The target is the PD-(D/E)XK endonuclease-like domain-containing protein from Aurantimonas coralicida.

Target sequence: MTHFLFSEADHRYVMMPGSRRVPSVTQVLDMVGMSPDLSHLPIYYRERGRAIHSAMAFHLHGTLDESTLDERIVPFIDNGRRWLDNIAAVPLVVEHRWVHTELEYGGTLDLFCDSSLGPLLIDWKSTFHDPSYDVQVAGGYEPLLFNAARAGAVAVDPEQVAAARIAVVTLKQPMGKTHWCGRHGRGGVAHADTFRSALNVVRWRTEHKRGEG

Starting binder sequence: DLEKARKLAEKLMEEQAPKGDELGEQAFTLFTDVMDVYNDPDSTDEEKEKIIERVKEFEKKVEAS

Co-folded model of the target and the binder:
């Protein structure tokens, strides 16, 4: 039976059987230079971002222990909760890992929800929005979720996913700020085509190992 | 202009944030605020002018320290 393993320590998706490593959405984009390069900053800022992501996921699962929150991330979580309340969000898929069964890349989705704005696919950012995030979320994560829905891995219809508006939500503003991916949150074929092109480049380089000559 | 402000804020963040002090945190926060305005197609002229002025004021603060 085809399935995948994820290593948290290595941030690595491996397809089974055969133990083939597949890239994640963020790894694909990093490898082609389509992501903000913040790797030189103190690790504190990346750790804070991860903590914010984890706390939002716990909140959406109904398991957040507020007594354990680092006070430095509390304002971000409050902003995210205000954003969710403002749109009457009903979580449908939270923090879901998947590997695209045909395109063979992995990722972890932040939130797919119903809302007063209709179905939404949402990615949290603690810092800022970047144009490359349209490709990350609308180009990478939306097709991943659609594939998961077709496979029966999540309890949503593929048509709900296809109808969803797609956004990045930055959490540093007093009530999180929505950044629609593509026109009116319709990420569309253009972002998926862009991500697929990046994936093809990454695969070609992997098969032909740059620098082996 | 806004492009110049973005480049300056990034430079100041790269110079100050690794120091791990209060000025470094301010540099990081400023950079993320600049990027929010720079990357948002709906940013108003007022928002752009305000963020450009913040970068100029911060540069003076760093030079005075």
């Amino acid at each position: 039976m085809t399935h995948f393993l994820f290593s948290e320590a290595d941030h690595r998706y491996v397809m089974m059987p055969g133990s083939r490593r597949v890239p994640s959405v963020t790894q694909v984009l990093d490898m082609v230079g389509m992501s903000p390069d913040l790797s030189h900053l103190p690790i504190y800022y990346r750790e804070r971002g991860r903590a914010i992501h984890s706390a939002m996921a716990f909140h959406l699962h109904g398991t957040l222990d507020e007594s354990t929150l680092d006070e430095r991330i509390v304002p971000f979580i409050d902003n995210g909760r205000r954003w969710l309340d403002n749109i009457a969000a009903v979580p449908l898929v939270v923090e879901h890992r998947w590997v695209h069964t045909e395109l063979e890349y992995g990722g972890t989705l932040d939130l797919f929800c119903d809302s007063s704005l209709g179905p939404l696919l949402i990615d949290w950012k603690s810092t800022f929005h970047d144009p490359s995030y349209d490709v990350q979320v609308a180009g990478g994560y939306e097709p991943l979720l659609f594939n998961a829905a077709r496979a029966g891995a999540v309890a949503v219809d593929p048509e709900q996913v296809a109808a969803a508006r797609i956004a990045v939500v930055t959490l540093k503003q007093p009530m999180g700020k929505t950044h629609w991916c593509g026109r009116h949150g319709r990420g569309g074929v253009a972002h998926a085509d862009t991500f697929r092109s990046a994936l093809n480049v990454v695969r070609w380089r992997t098969e032909h190992k740059r620098g082996e000559g | 202009d806004l492009e110049k402000a973005r480049k300056l804020a990034e430079k100041l963040m790269e110079e100050q944030a690794p120091k791990g002090d209060e000025l470094g945190e301010q540099a990081f926060t400023l950079f993320t605020d600049v990027m929010d305005v720079y990357n948002d197609p709906d940013s108003t002229d007022e928002e752009k002018e305000k963020i450009i002025e913040r970068v100029k004021e911060f540069e003076k603060k760093v030079e005075a320290s």

All structures here are computed, and every binding outcome is a prediction drawn from a modelled interface, not a measurement.

Q: The binder's Glu14 rests against target His40, and its Phe28 against target Leu41, Tyr45 and Thr127. What happens with tyrosine in place of Glu14 and methionine in place of Phe28?

A: This variant is predicted to bind worse, so the starting design stays. It cannot be placed reliably on the target. A flexible methionine may substitute poorly for the flat ring, but either mutation could be responsible.

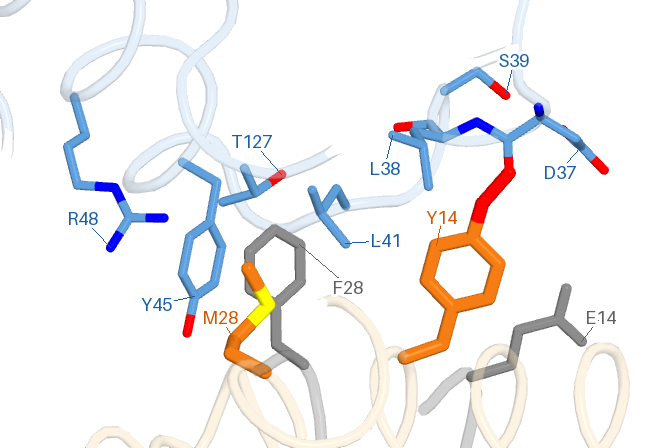
Methionine in place of Phe28 and tyrosine in place of Glu14 near target Leu41, Tyr45 and Thr127, with old side chains gray, new ones orange and target residues blue. Here and below, any dashes link polar atoms that lie close in one sampled model; the text follows the consensus of the predictions, so the two can differ.

Q: Binder Met13 contacts target Leu41, Pro18 grazes target Pro42, and Met35 lies against target Phe128. What about isoleucine in place of both Met13 and Pro18, with tyrosine in place of Met35?

A: The combination is predicted to bind worse and is dropped. Its position on the target is uncertain, so contacts cannot explain the result.

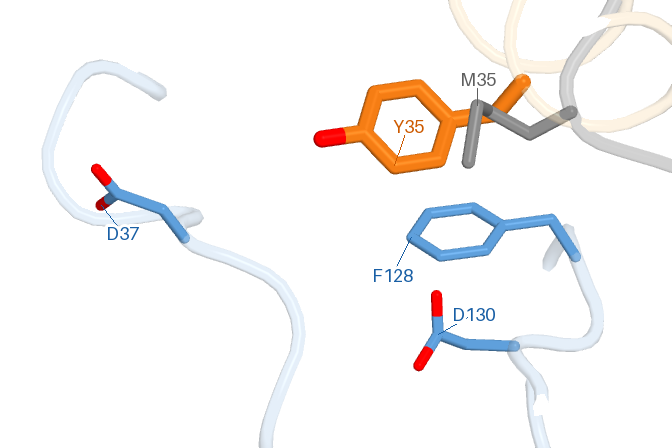
Tyrosine in place of Met35, with target Asp37, Phe128 and Asp130.

Q: Suppose the binder has glutamine in place of Pro18, tryptophan in place of Phe31 and glutamate in place of Asp36. Pro18 only brushes target Pro42, as Phe31 does target Phe128. Asp36 touches target Phe128, forms a salt bridge with Lys172, and hydrogen bonds to Gln173 and the His129 backbone. How does this fare?

A: It is predicted to bind better and becomes the best design so far. Gln18 meets target Pro42, and Trp31 spans target Leu38, Leu41 and Phe128. Glu36 lies against target Phe128 and Lys172 without the old polar bonds. The larger ring plausibly covers more hydrophobic surface, though its contribution is not isolated.

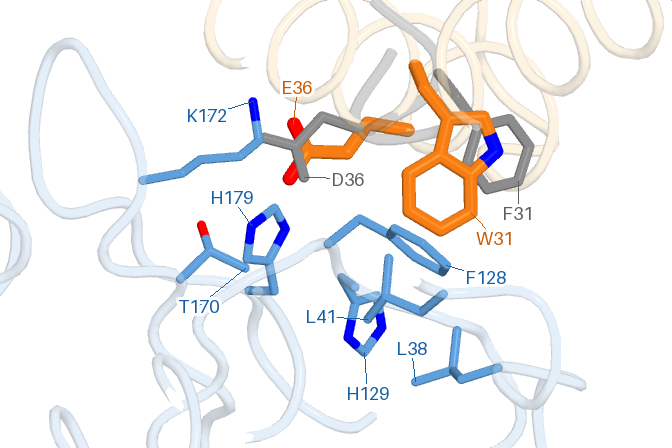
Glutamate in place of Asp36 and tryptophan in place of Phe31, with target Leu38, Leu41, Phe128 and Lys172.

Q: In the binder's second helix, Glu25 pairs with target Arg48, while Thr32 nestles against target Thr127, Phe128 and Lys172. What follows from alanine in place of Glu25 and isoleucine in place of Thr32?

A: Predicted binding is far worse, and neither is kept. No dependable arrangement emerges. Removing a salt bridge or crowding the space around position 32 could be the cause.

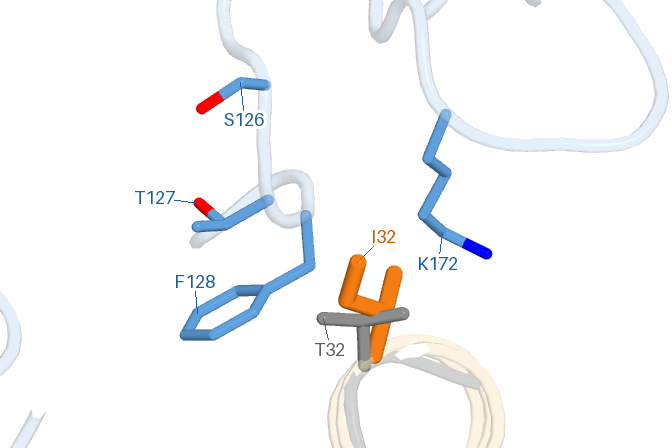
Isoleucine in place of Thr32, overlaid on the earlier design's pose, with target Thr127, Phe128 and Lys172.

Q: Binder Phe28 now touches target Leu41 and Tyr45, while Thr29 has no lasting contact. What do tyrosine in place of Phe28 and aspartate in place of Thr29 do?

A: The variant is predicted to bind better, and both carry forward. Tyr28 keeps the ring's contacts, while Asp29 adds a salt bridge and a backbone hydrogen bond to target Lys172. Elsewhere, binder Gln18 gains a hydrogen bond to the target's His40 backbone, and Glu36 one to target Thr170. Pairing an acid with the lysine probably helps, although the tyrosine may too.

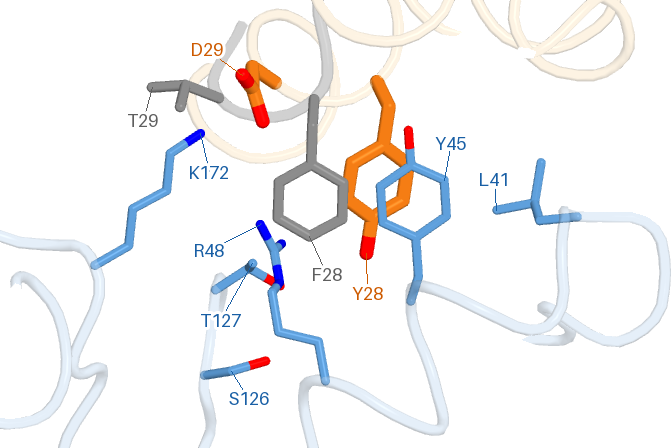
Tyrosine in place of Phe28 and aspartate in place of Thr29, with target Leu41, Tyr45 and Lys172.

Q: Binder Glu14 hydrogen bonds to target His40, Ala17 skims target Leu41 and Pro42, and Asp29 pairs with target Lys172. How about glutamine in place of Glu14, with glutamate in place of both Ala17 and Asp29?

A: Predicted binding is about the same, so the best design so far stands. Glu17 meets target Pro42 and Glu29 reaches both target Arg48 and Lys172, but Gln14 and Gln18 lack the earlier hydrogen bonds to target His40. Gains and losses may cancel.

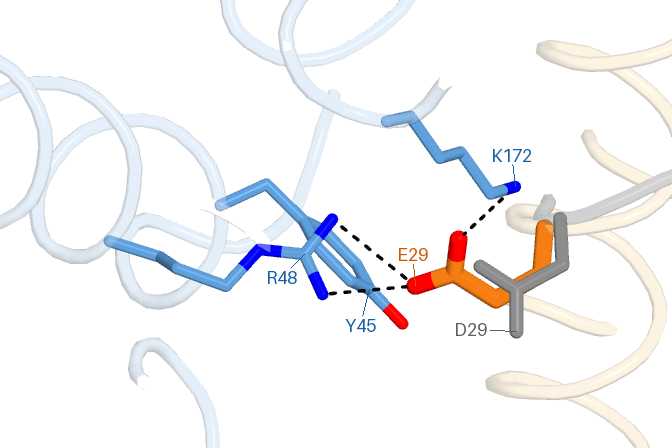
Glutamate in place of Asp29, with target Tyr45, Arg48 and Lys172.

Q: Binder Gly24 just reaches target Tyr45. Asn39 touches target His129 and Pro131 and hydrogen bonds to the His129 backbone. What comes of tyrosine in place of both Gly24 and Asn39?

A: The pair is predicted to bind far worse and is discarded. Tyr24 settles against target Pro42 and Tyr45, while Tyr39 retains only target Pro131. Binder Gln18 also loses its bond to the target's His40 backbone. Added packing apparently fails to repay the lost hydrogen bonds.

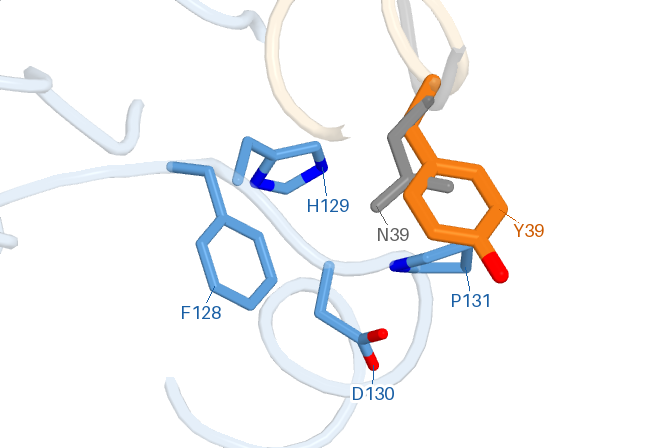
Tyrosine in place of Asn39, with target His129, Asp130 and Pro131.

Q: Consider phenylalanine in place of Tyr28, serine in place of Thr32 and threonine in place of Glu36. Tyr28 contacts target Leu41 and Tyr45. Thr32 touches target Thr127 and Phe128 and bonds to Lys172, while Glu36 hydrogen bonds to target Thr170, His179 and the His129 backbone. What is the effect?

A: Binding is predicted to be far worse, with no reliable placement, and none is retained. Since earlier designs accommodated Phe28, suspicion leans toward the smaller side chains at 32 and 36.

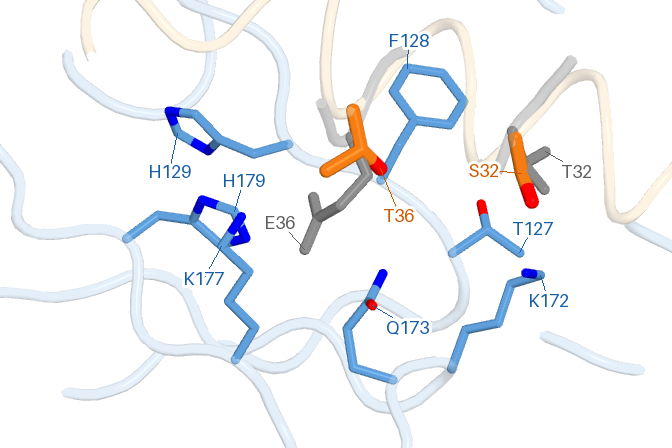
Threonine in place of Glu36 and serine in place of Thr32, with target Phe128, His129, Lys172 and His179.

Q: Binder Glu25 now brushes target Tyr45, Asn39 bonds to the target's His129 backbone, and the loop residue Asp40 pairs with target Lys177 and touches His179. What about phenylalanine in place of Glu25, threonine in place of Asn39 and tryptophan in place of Asp40?

A: This variant is set aside, as it is predicted to bind far worse. Its geometry is uncertain, but tryptophan cannot form the salt bridge, and threonine may miss the backbone bond.

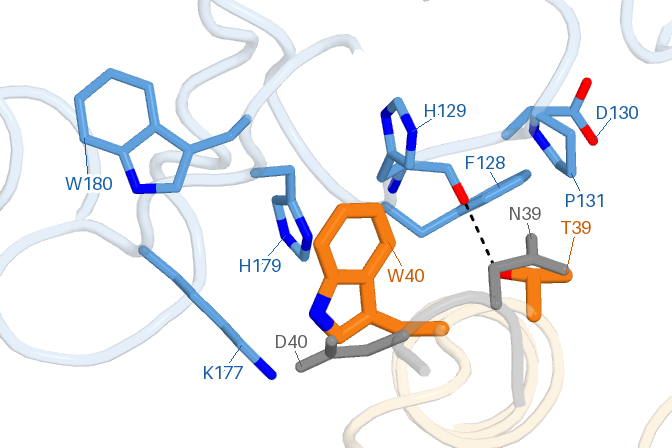
Threonine in place of Asn39 and tryptophan in place of Asp40, with target His129, Lys177 and His179.

Q: Binder Asp29 pairs with target Lys172, and Glu36 bonds to target His129, Thr170 and His179. What happens when the starting residues return, threonine in place of Asp29 and aspartate in place of Glu36?

A: The reversal is predicted to bind worse and is not adopted. Thr29 makes no stable contact. Asp36 keeps the bond to target His129 and takes up Lys172, but misses Thr170 and His179, and binder Asp40 loses its salt bridge. Acids at both positions seem to serve more partners than one can.

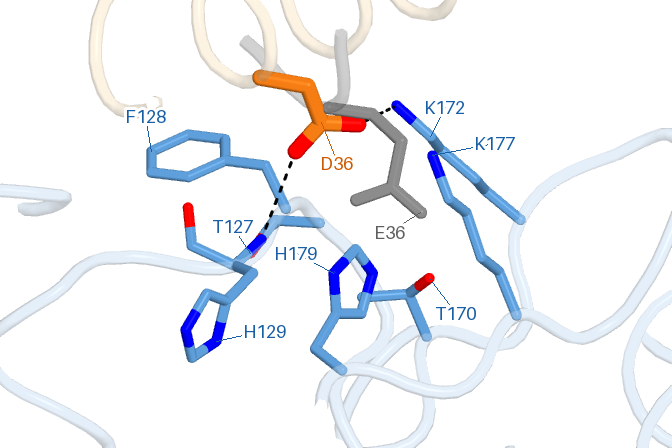
Aspartate in place of Glu36, with target His129, Thr170, Lys172 and His179.

Q: Binder Gln18 bonds to the target's His40 backbone, and Met35 leans on target Phe128. How do leucine in place of Gln18 and tyrosine in place of Met35 perform?

A: Predicted binding becomes far worse, and both are dropped. The modelled complex is too uncertain to interpret, though leucine's side chain cannot supply glutamine's hydrogen bond.

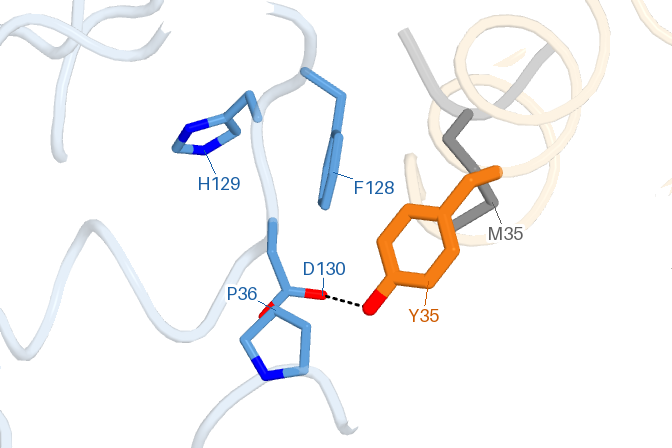
Tyrosine in place of Met35, with target Phe128, His129 and Asp130.

Q: Binder Met13 touches target Leu41, Glu14 bonds to target His40, and Asp33 forms a salt bridge with target Lys172. What results from leucine in place of Met13, tyrosine in place of Glu14 and glutamine in place of Asp33?

A: The variant is predicted to bind far worse and goes no further. It has no trustworthy pose, so the loss of two interacting acids is only a possible explanation.

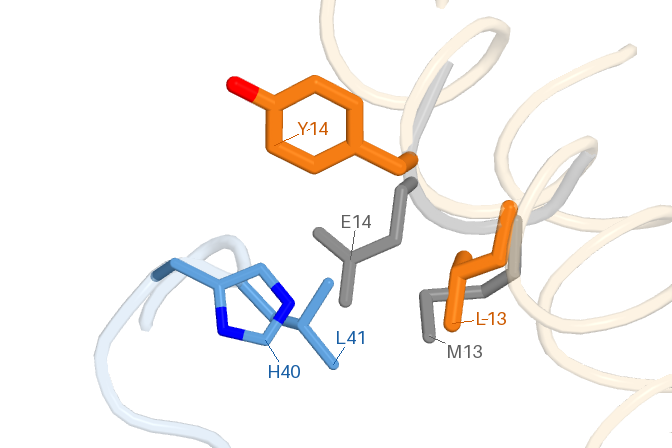
Leucine in place of Met13 and tyrosine in place of Glu14, overlaid on the earlier design's pose, with target His40 and Leu41.

Q: In the binder's first helix, Leu12 has no persistent target contact, and Ala17 lightly touches target Leu41 and Pro42. What about phenylalanine in place of Leu12 and valine in place of Ala17?

A: This variant is predicted to bind better, making it the best design so far. Val17 fits against target Pro42 and Tyr45, while Phe12 still lacks a steady partner. Valine probably fills a small hydrophobic gap, although an indirect effect of Phe12 remains possible.

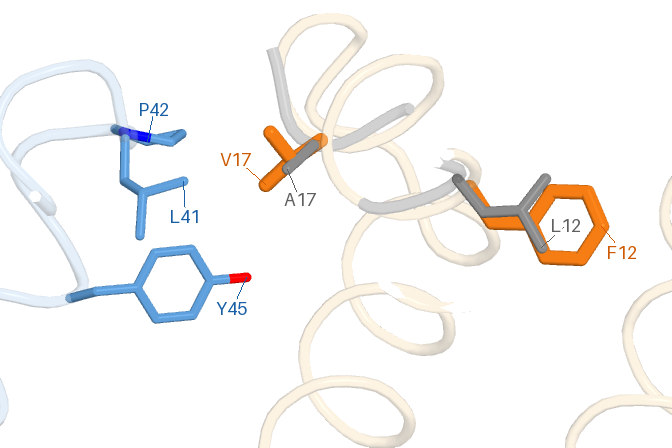
Valine in place of Ala17 and phenylalanine in place of Leu12, with target Leu41, Pro42 and Tyr45.

Q: Binder Glu14 hydrogen bonds to target His40, and Glu36 to target His129, Thr170 and His179. What follows from glutamine in place of Glu14 and alanine in place of Glu36?

A: Worse binding is predicted, so both glutamates stay. Gln14 scarcely reaches target His40, and Ala36 contacts only target Phe128. The missing hydrogen bonds at both sites are the likely cost.

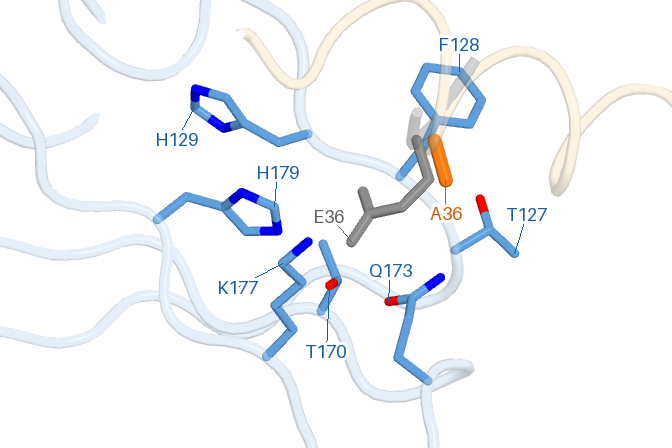
Alanine in place of Glu36, with target Phe128, His129, Thr170 and His179.

Q: Binder Trp31 covers target Leu38 and Phe128, while Glu47, in the third helix, grazes target Lys177. What do tyrosine in place of Trp31 and proline in place of Glu47 do?

A: The result is predicted to bind worse and is not kept. Tyr31 only skims target Phe128, Pro47 has no steady contact, and binder Glu14 loses target His40. The smaller ring may leave hydrophobic surface uncovered, and proline may disturb its helix.

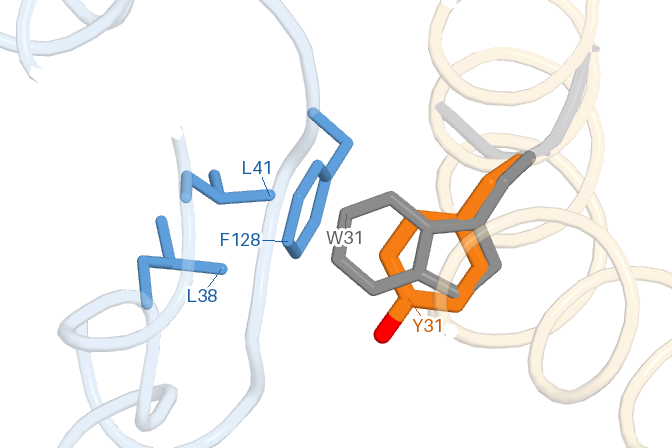
Tyrosine in place of Trp31, with target Leu38, Leu41 and Phe128.

Q: Binder Gln18 still bonds to the target's His40 backbone, and Met35 rests on target Phe128. How about asparagine in place of Gln18 and tyrosine in place of Met35?

A: This pair is predicted to bind worse and is left behind. Both contacts survive and Asn18 adds target Pro42, while binder Asn39 loses touch with target Asp130. These changes explain little, though every variant containing Tyr35 has fallen short.

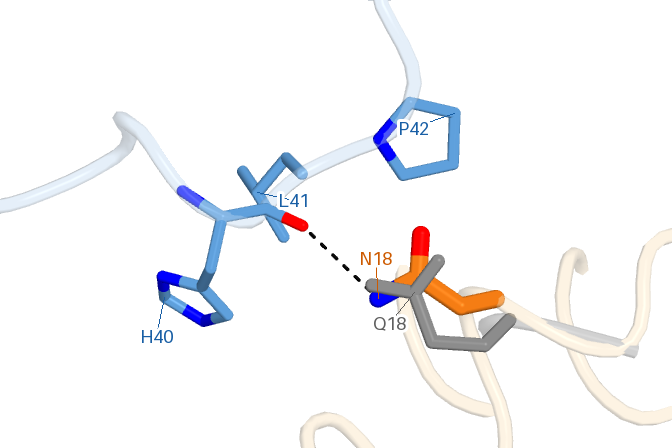
Asparagine in place of Gln18, with target His40, Leu41 and Pro42.

Q: Binder Glu14 bonds to target His40, and Asp29 holds target Lys172 by a salt bridge and a backbone hydrogen bond. What happens with histidine in place of Glu14 and leucine in place of Asp29?

A: Predicted binding is far worse, and neither carries forward. His14 preserves the contacts with target His40, but Leu29 keeps only its backbone bond, and binder Glu36 and Asn39 lose some packing. Removing the charge beside the lysine is a plausible cause.

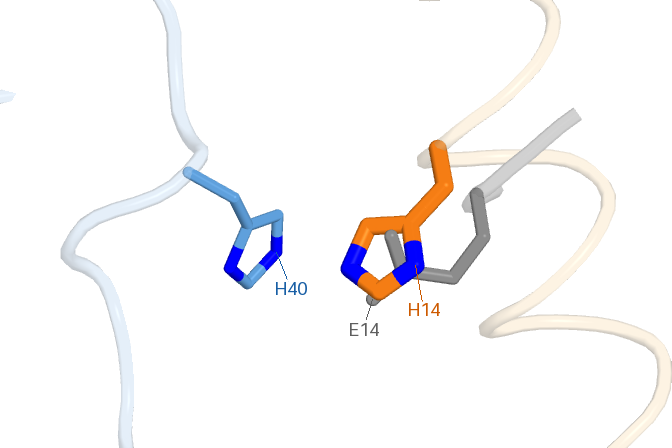
Histidine in place of Glu14, with target His40.

Q: Binder Met13 contacts target Leu41, Tyr28 contacts target Leu41 and Tyr45, and Asp33 pairs with target Lys172. What comes of tryptophan in place of Met13, phenylalanine in place of Tyr28 and glutamate in place of Asp33?

A: The variant is predicted to bind far worse and is discarded. Those contacts all persist, Trp13 adds target His40, and Glu33 bonds to target Gln173, so the contacts do not account for the decline.

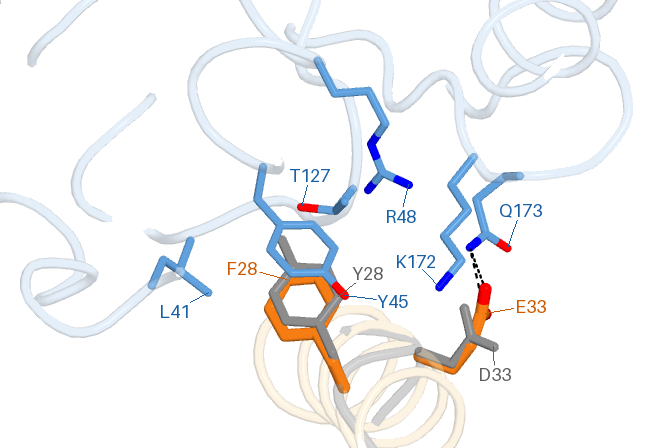
Phenylalanine in place of Tyr28 and glutamate in place of Asp33, with target Leu41, Tyr45, Lys172 and Gln173.

The best design overall carries Phe12, Val17, Gln18, Tyr28, Asp29, Trp31 and Glu36, and is predicted to bind far better than the start, with a confidently modelled interface.

Final binder sequence: DLEKARKLAEKFMEEQVQKGDELGEQAYDLWTDVMEVYNDPDSTDEEKEKIIERVKEFEKKVEAS

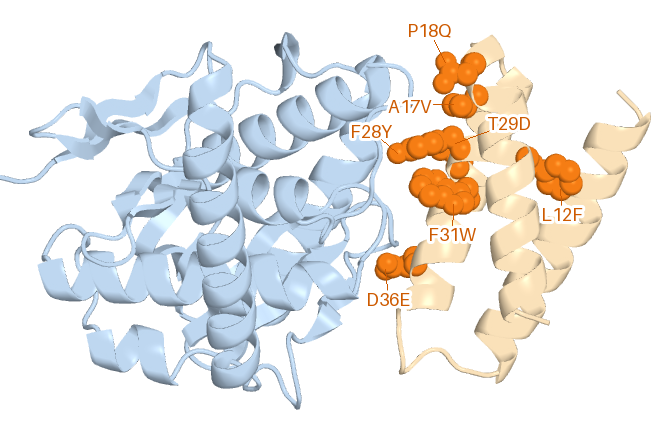
The whole final complex, with the target pale blue, the binder pale orange and side chains that differ from the start as orange spheres.

The predictions favor a binder that covers the target's Leu38, Leu41, Pro42, Tyr45 and Phe128 with hydrophobic side chains: methionines at binder positions 13 and 35, a compact valine at 17, tyrosine at 28 and a broad tryptophan at 31. Around these they favor acids, with Asp29 and Asp33 facing target Lys172, Asp40 facing target Lys177, and Glu36 long enough to reach target Thr170 and His179. Hydrogen bonds complete the interface, from Glu14 and Gln18 to target His40, Thr32 to target Lys172, and Asn39 to the target's His129 backbone.

They disfavor removing those acids, shortening Glu36, shrinking Trp31, or putting tyrosine at 14, 35 or 39, and extra contacts alone do not ensure better predicted binding. Because every variant combines mutations, each preference for a single position remains an inference.